Student: The target is a DUF3052 family protein from Nocardia: MPVDWVVSAVERFGFARGQLVREIGCADDADREVRGRVEAITGRSLTGSGGHRCPDGLLVWLRAGEGDPVQVLLGCGEAMTARSRLWVLTPKVDRPGHLDPLAVVDAAGRAGLHRVGRVDVFDDWNATGLRLFRGQR

The starting design is this minibinder: RRSLLDRLSPENREAFLRLRRLDERDPEAARLFVRLYRDYRENPEAREFTGAYSREDLAAYRRRYAPGSPAAADLTEEERAAAFAYFDDVERAL

Modelled complex:
């Protein structure tokens, strides 16, 4: 997979210079180029949970067998506003932890989120863009 | 707004919920996926979610369910044929 395609694909996440992006579920299997490009775009390190202020966006690495996807996404939604961007990274088929794409969309809907985009050019991960339903908060 | 689960048949809903808890390498996952496929083909509301899949997803599913694949070794020929018919429907909708 050419590096230039990854750069262009991550730009579609819609993060911007100066934004704070909270990262959830990062582990050794996470795509380092995706993570690095998000940090390059914002100019800030990805942050974990903790005492920092409300994030402008979220980057979530979500895998089957790591708890209920609905509960994870509900927690994300609690940290979001109508302007917040959430991108959920799920393993592609044939990778450990793969979630069927319909399962991701269903969990999002139950969590009060709707799909606004999809990026599938990464080697091991599908990315689903989510936002709060208008009027949910 | 109604969730996808509220739009599916009871059988498909149960299979979907079980599949969410299983590692896809589990032999039961392949059989549950095939049950979901049948309901998707017969339910027009479920078809609107085919856009959740990419062409790369479909290619990987075809490899996983191909004859001789260890991941789907327990599928009957009928079950495999149903899965591939679903993949064809999804690809046609892309």
């Amino acid at each position: 997979m050419p590096v230039d395609w990854v750069v262009s694909a991550v730009e579609r996440f819609g993060f911007a210079r100066g934004q704070l992006v909270r990262e959830i579920g990062c582990a050794d299997d996470a795509d380092r180029e995706v993570r690095g490009r998000v940090e390059a775009i914002t100019g800030r390190s990805l942050t974990g949970s903790g005492g920092h202020r409300c994030p402008d966006g979220l980057l979530v690495w979500l895998r089957a067998g790591e708890g209920d996807p609905v509960q994870v996404l509900l927690g994300c939604g609690e940290a979001m506003t109508a302007r917040s961007r959430l991108w959920v990274l799920t393993p592609k088929v044939d990778r450990p932890g793969h979630l069927d794409p319909l399962a991701v969309v269903d969990a999002a809907g139950r969590a009060g989120l709707h799909r606004v985009g999809r990026v599938d050019v990464f080697d091991d991960w599908n990315a689903t863009g989510l936002r709060l339903f208008r009027g949910q908060r | 707004r109604r969730s996808l689960l509220d739009r599916l048949s009871p059988e498909n809903r149960e299979a979907f919920l079980r599949l969410r808890r299983l590692d896809e390498r589990d032999p039961e996952a392949a059989r549950l996926f095939v049950r979901l496929y049948r309901d998707y083909r017969e339910n027009p509301e479920a078809r609107e979610f085919t856009g959740a899949y990419s062409r790369e997803d479909l290619a990987a599913y075809r490899r996983r369910y191909a004859p001789g694949s260890p991941a789907a070794a327990d599928l009957t020929e009928e079950e495999r044929a149903a899965a591939f018919a679903y993949f064809d429907d999804v690809e046609r909708a892309l």

Tutor: Every structure and outcome here is a computed prediction, with no lab measurement behind it.

Student: Give me a call on A52W/Y53I: keep, cut, or indifferent?

Tutor: Cut; predicted binding worsens. A52, in the binder's third helix, touches target P101 and makes a backbone hydrogen bond to R118. Y53, in the following loop, hydrogen-bonds to target D100 and covers P101 and L102. The variant cannot be placed reliably. Tryptophan may crowd the site, and isoleucine lacks the hydroxyl, but their effects are inseparable here.

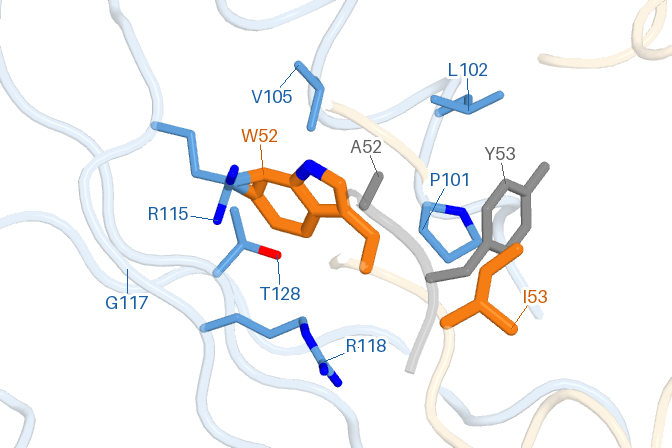
A52W/Y53I near target P101, L102 and R118, with old side chains gray, new ones orange and target residues blue. Throughout, dashed lines are the polar contacts of just the one model drawn; only those that persist from model to model count as bonds in the text.

Student: Should I expect Y40M/Y61F to boost binding?

Tutor: No, expect a decline. Y40, in helix 2, rests against target L102, while Y61, in helix 4, touches target V93 and hydrogen-bonds to H98 and D100. No trustworthy complex emerges. Phenylalanine's missing hydroxyl is a plausible cause, though Y40M could contribute.

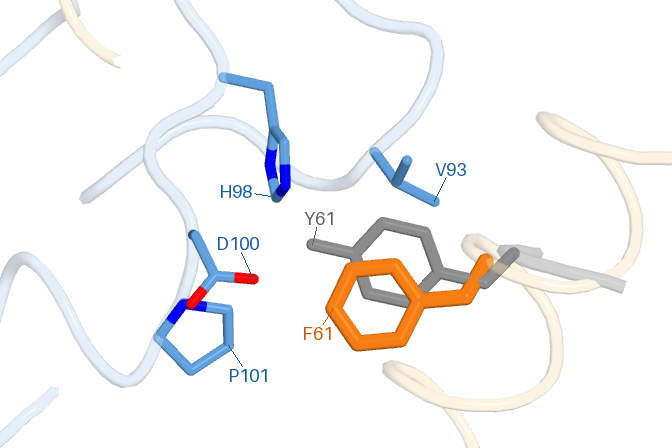
Y61F laid onto the earlier pose, near target V93, H98 and D100.

Student: Does E24G weaken or strengthen the association with the target?

Tutor: It strengthens it greatly in the prediction, and this becomes the current lead. The loop glutamate lay against target H98; glycine only grazes H98 and V93. Binder D23 gains a hydrogen bond to the target's G97 backbone, and binder E56 now meets target D120. Glycine's small size and flexibility may let the loop settle closer.

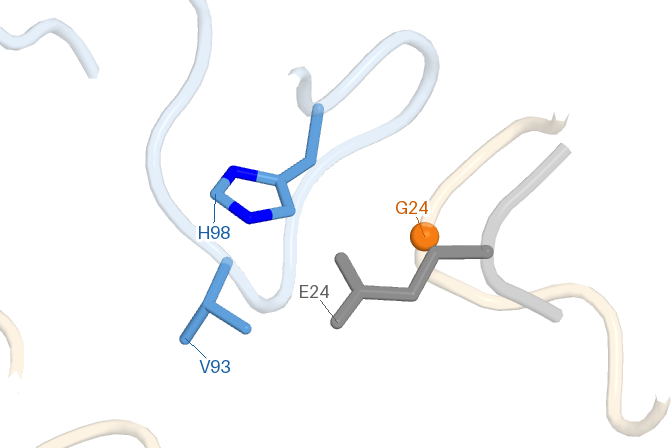
E24G beside target V93 and H98.

Student: How does A46L change affinity?

Tutor: It probably leaves it about unchanged, so it is not adopted at this step. Neither alanine nor leucine at this helix 3 position makes lasting contact with the target.

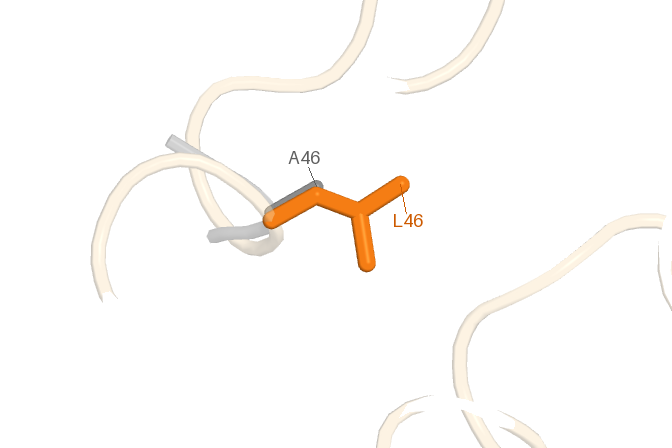
A46L, with no target residue close enough to draw.

Student: Describe the binding consequence of R7F/A73E.

Tutor: Improvement, as predicted, and both mutations join the current lead. Neither loop position holds a steady target contact before or after, and binder D6 even loses a salt bridge to target R110. The contacts don't explain the gain, and neither mutation can be credited alone.

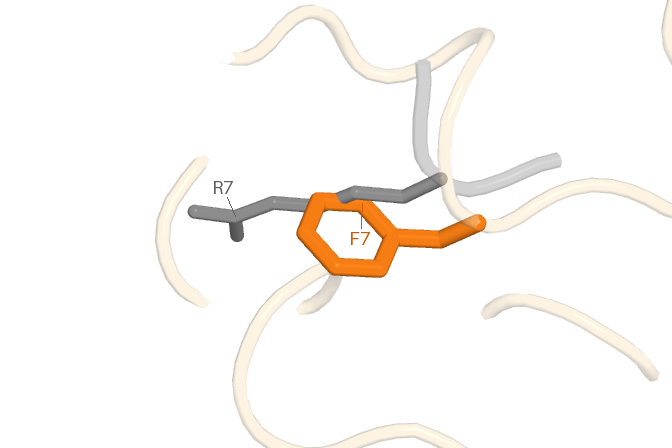
R7F, with no target residue in drawing range.

Student: What would you expect if D23L/F49D were applied?

Tutor: Expect much weaker binding. Leucine drops the D23 loop's hydrogen bond to target G97. In helix 3, F49 trades a hydrophobic contact with target L102 for an aspartate salt bridge to R115. The binder shifts: its S3 and L4 lose hydrogen bonds to target D106, and its E56 approaches the like-charged target D123. New salt bridges, including binder D57 to target K92, apparently cannot compensate.

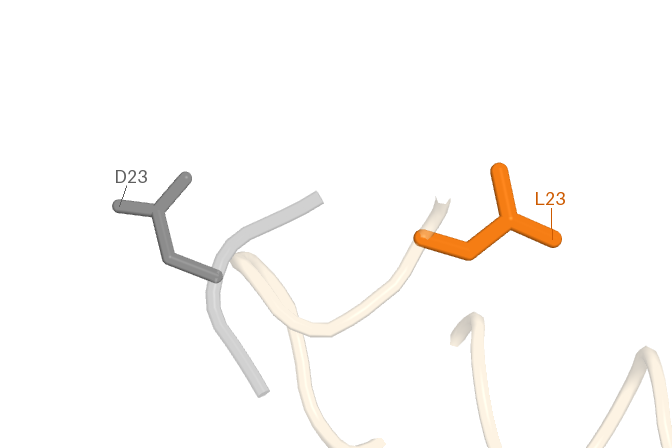
D23L with the old binder laid onto the new pose and no target residue close enough to draw.

Student: What's your call on A46L, now with R7F/A73E present?

Tutor: Keep; predicted binding improves, and it joins the current lead. Position 46 still has no steady target contact, while binder F49 and A52 draw back from target L102. Leucine might adjust the binder's own packing, but the contacts offer no explanation, and its earlier neutral result calls for caution.

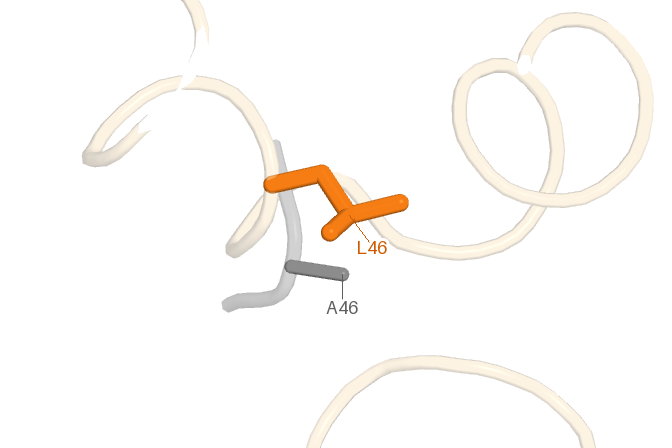
A46L, with no target residue near enough to show.

Student: Should I expect F49L to boost binding?

Tutor: No, a decline is predicted. F49 now only brushes target L102, and leucine makes fuller contact. Binder E56 gains a salt bridge to target K92, while binder R64 loses touch with target V93. Both replacements tried at 49 accompany changes elsewhere, so the ring may help position the binder.

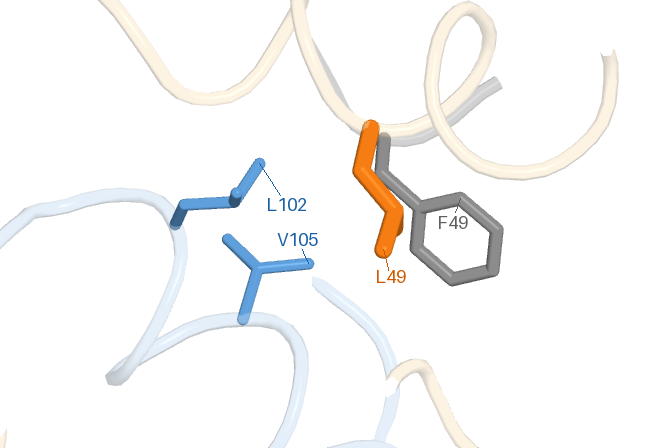
F49L near target L102 and V105.

Student: Does E56Y weaken or strengthen the association?

Tutor: It is predicted to weaken it sharply. E56, in helix 4, lies against target D120, and with tyrosine the binding mode becomes uncertain. Glutamate's charge or polarity may matter here, though its contact with another acid doesn't show why.

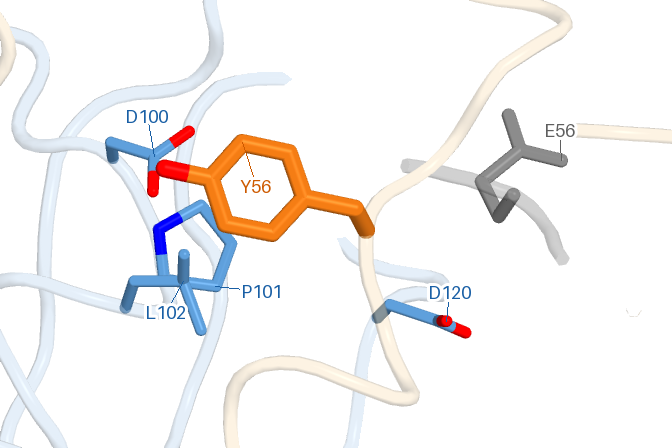
E56Y laid onto the earlier pose, near target D100, P101, L102 and D120.

Student: How does D23A/E56M change affinity?

Tutor: It probably lowers it a great deal, leaving no dependable placement. Alanine lacks D23's carboxylate for bonding to the target's G97 backbone, and methionine removes the charge beside target D120. Both replacements of E56 fare badly, but D23 changes only alongside other mutations, so its own importance is unsettled.

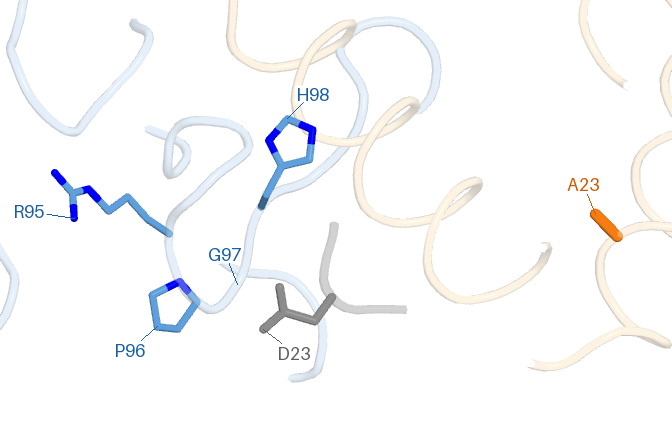
D23A laid onto the earlier pose, beside target R95, P96, G97 and H98.

Student: What is the binding consequence of R1Q/R25K?

Tutor: None, by prediction, so the current lead stays. At the binder's N-terminus, R1 touches target F133, which glutamine only skims. R25 lies along the target's D94, R95 and P96 loop, where lysine keeps no steady contact. These peripheral contacts seem dispensable.

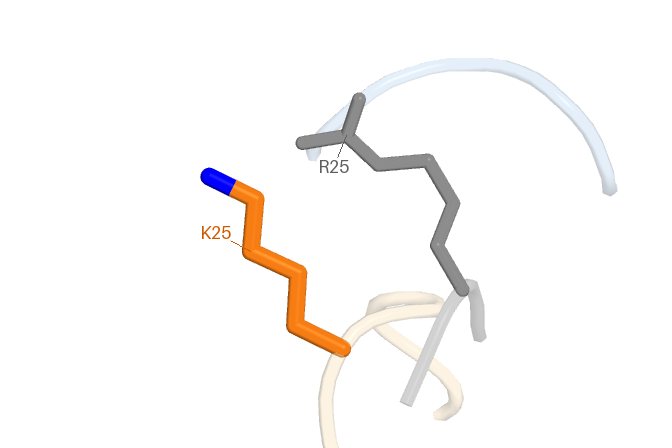
R25K with the old binder laid onto the new pose and no target residue in drawing range.

Student: What would you expect from S54V?

Tutor: Much weaker binding, likely. S54, in the loop before helix 4, hydrogen-bonds to target D120; valine has no hydroxyl and loses the contact. Binder A52 also lets go of target P101 and V105, and binder R25 of target D94, although binder Y40 gains contact with target L102. The serine may anchor its neighbours.

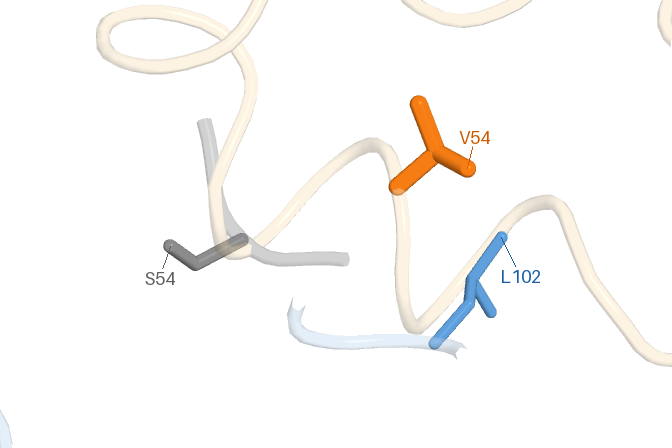
S54V near target L102, with the old binder laid onto the new pose.

Student: Keep, cut, or indifferent on L5K/R64W?

Tutor: Cut; modelled binding worsens. Loop residue L5 lightly touches target D106 and R110, and lysine holds neither. In helix 4, tryptophan keeps R64's contact with target V93 and lies against D94, but cannot form its salt bridge. That lost charge pair is a reasonable suspect, though L5K may share the blame.

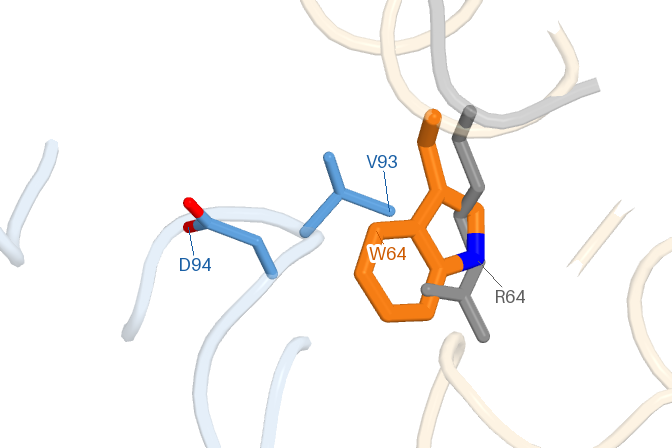
R64W beside target V93 and D94.

Student: Should I expect L4Y to boost binding?

Tutor: No, expect a decline. L4, in the N-terminal loop, sits against target D106. Tyrosine keeps that contact, adds a backbone hydrogen bond there and reaches target L102, as does binder A52. The added contacts don't account for the loss.

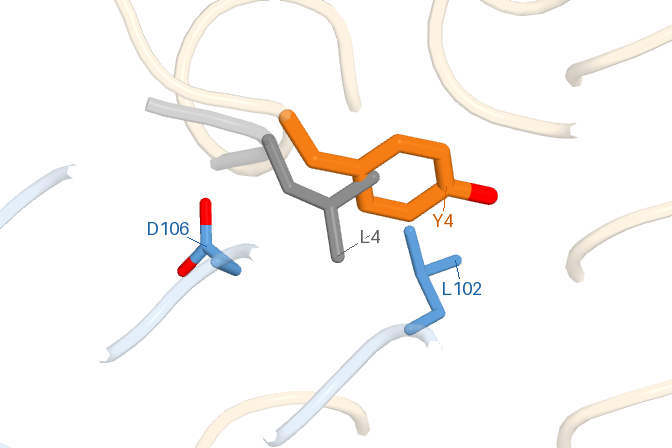
L4Y beside target L102 and D106.

Student: Does S54F weaken or strengthen the association?

Tutor: It weakens it greatly in the prediction, with no reliable arrangement of the two proteins. Like valine, phenylalanine is larger than serine and cannot hydrogen-bond to target D120. Together they suggest this site needs a small polar side chain.

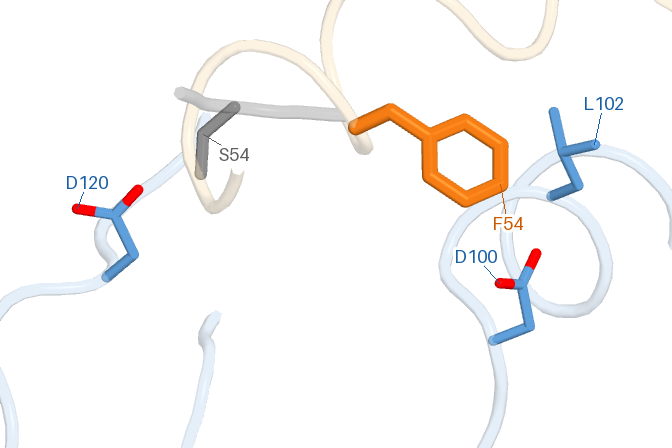
S54F laid onto the earlier pose, near target D100, L102 and D120.

Student: How does A52V change affinity?

Tutor: It probably lowers it. Valine keeps alanine's contacts with target P101 and V105 and its backbone bond to R118, and adds L102. However, binder R1 leaves target F133, and binder R25 leaves target D94. Extra bulk may nudge the binder out of place, which would also fit the earlier tryptophan variant.

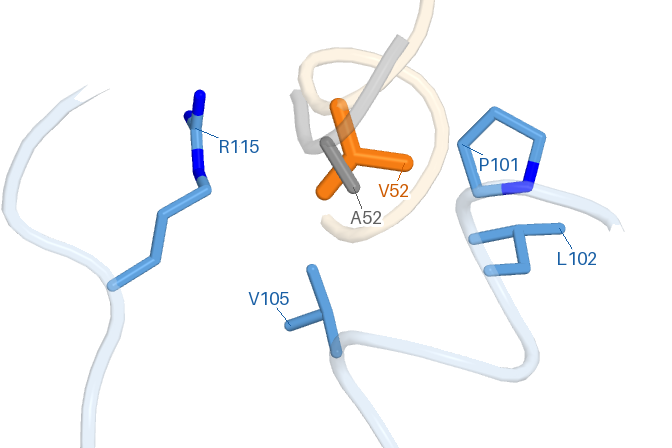
A52V near target P101, L102, V105 and R115.

Student: And the binding consequence of D57Y?

Tutor: Decline, predicted to be steep. D57, in helix 4, touches target P101, forms a salt bridge with R118 and hydrogen-bonds to N126. Tyrosine rests against P101 and N126 but makes neither polar link, suggesting that the carboxylate is what counts.

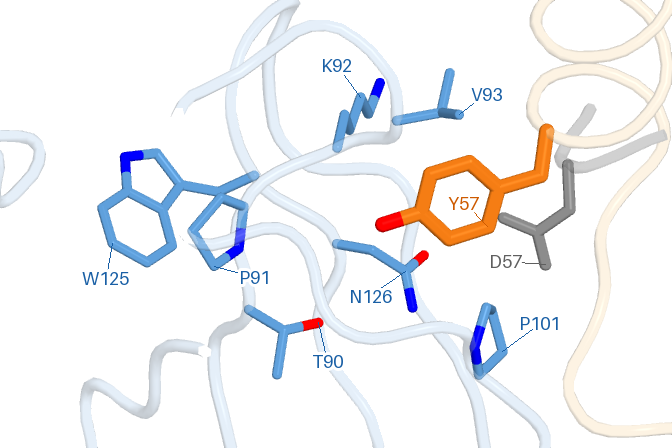
D57Y among target K92, V93, P101, W125 and N126.

Student: Which design comes out best overall?

Tutor: The one carrying R7F/E24G/A46L/A73E, predicted to bind far better than the start, with a confidently modelled interface: RRSLLDFLSPENREAFLRLRRLDGRDPEAARLFVRLYRDYRENPELREFTGAYSREDLAAYRRRYAPGSPAAEDLTEEERAAAFAYFDDVERAL

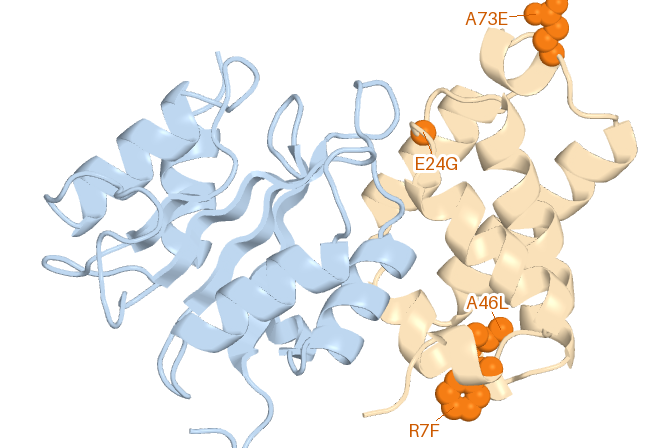
The whole final complex, with the target pale blue, the binder pale orange and side chains that differ from the start as orange spheres.

Student: What does this target want from a binder?

Tutor: The predictions favor nonpolar cover for the target's P101 to V105 stretch, from binder F16, a small A52 and Y53, surrounded by matched polar partners. The clearest are serine at 54 for target D120, aspartate at 57 for target R118 and N126, and glutamate at 56. Paired mutations give softer support for binder Y53 and Y61 bonding to target D100, R64 to target D94, and D23 to target G97. Binder R20 pairs with target D68 and D106 but is never varied.

They also favor glycine at binder position 24, leucine at 4 and phenylalanine at 49, while 1 and 25 seem tolerant. The gains from R7F/A73E and A46L arise away from the target and remain unexplained. Avoid enlarging position 52 or trading the polar groups at 54, 56 and 57 for hydrophobic bulk, and don't assume that extra contact with target L102 brings stronger predicted binding.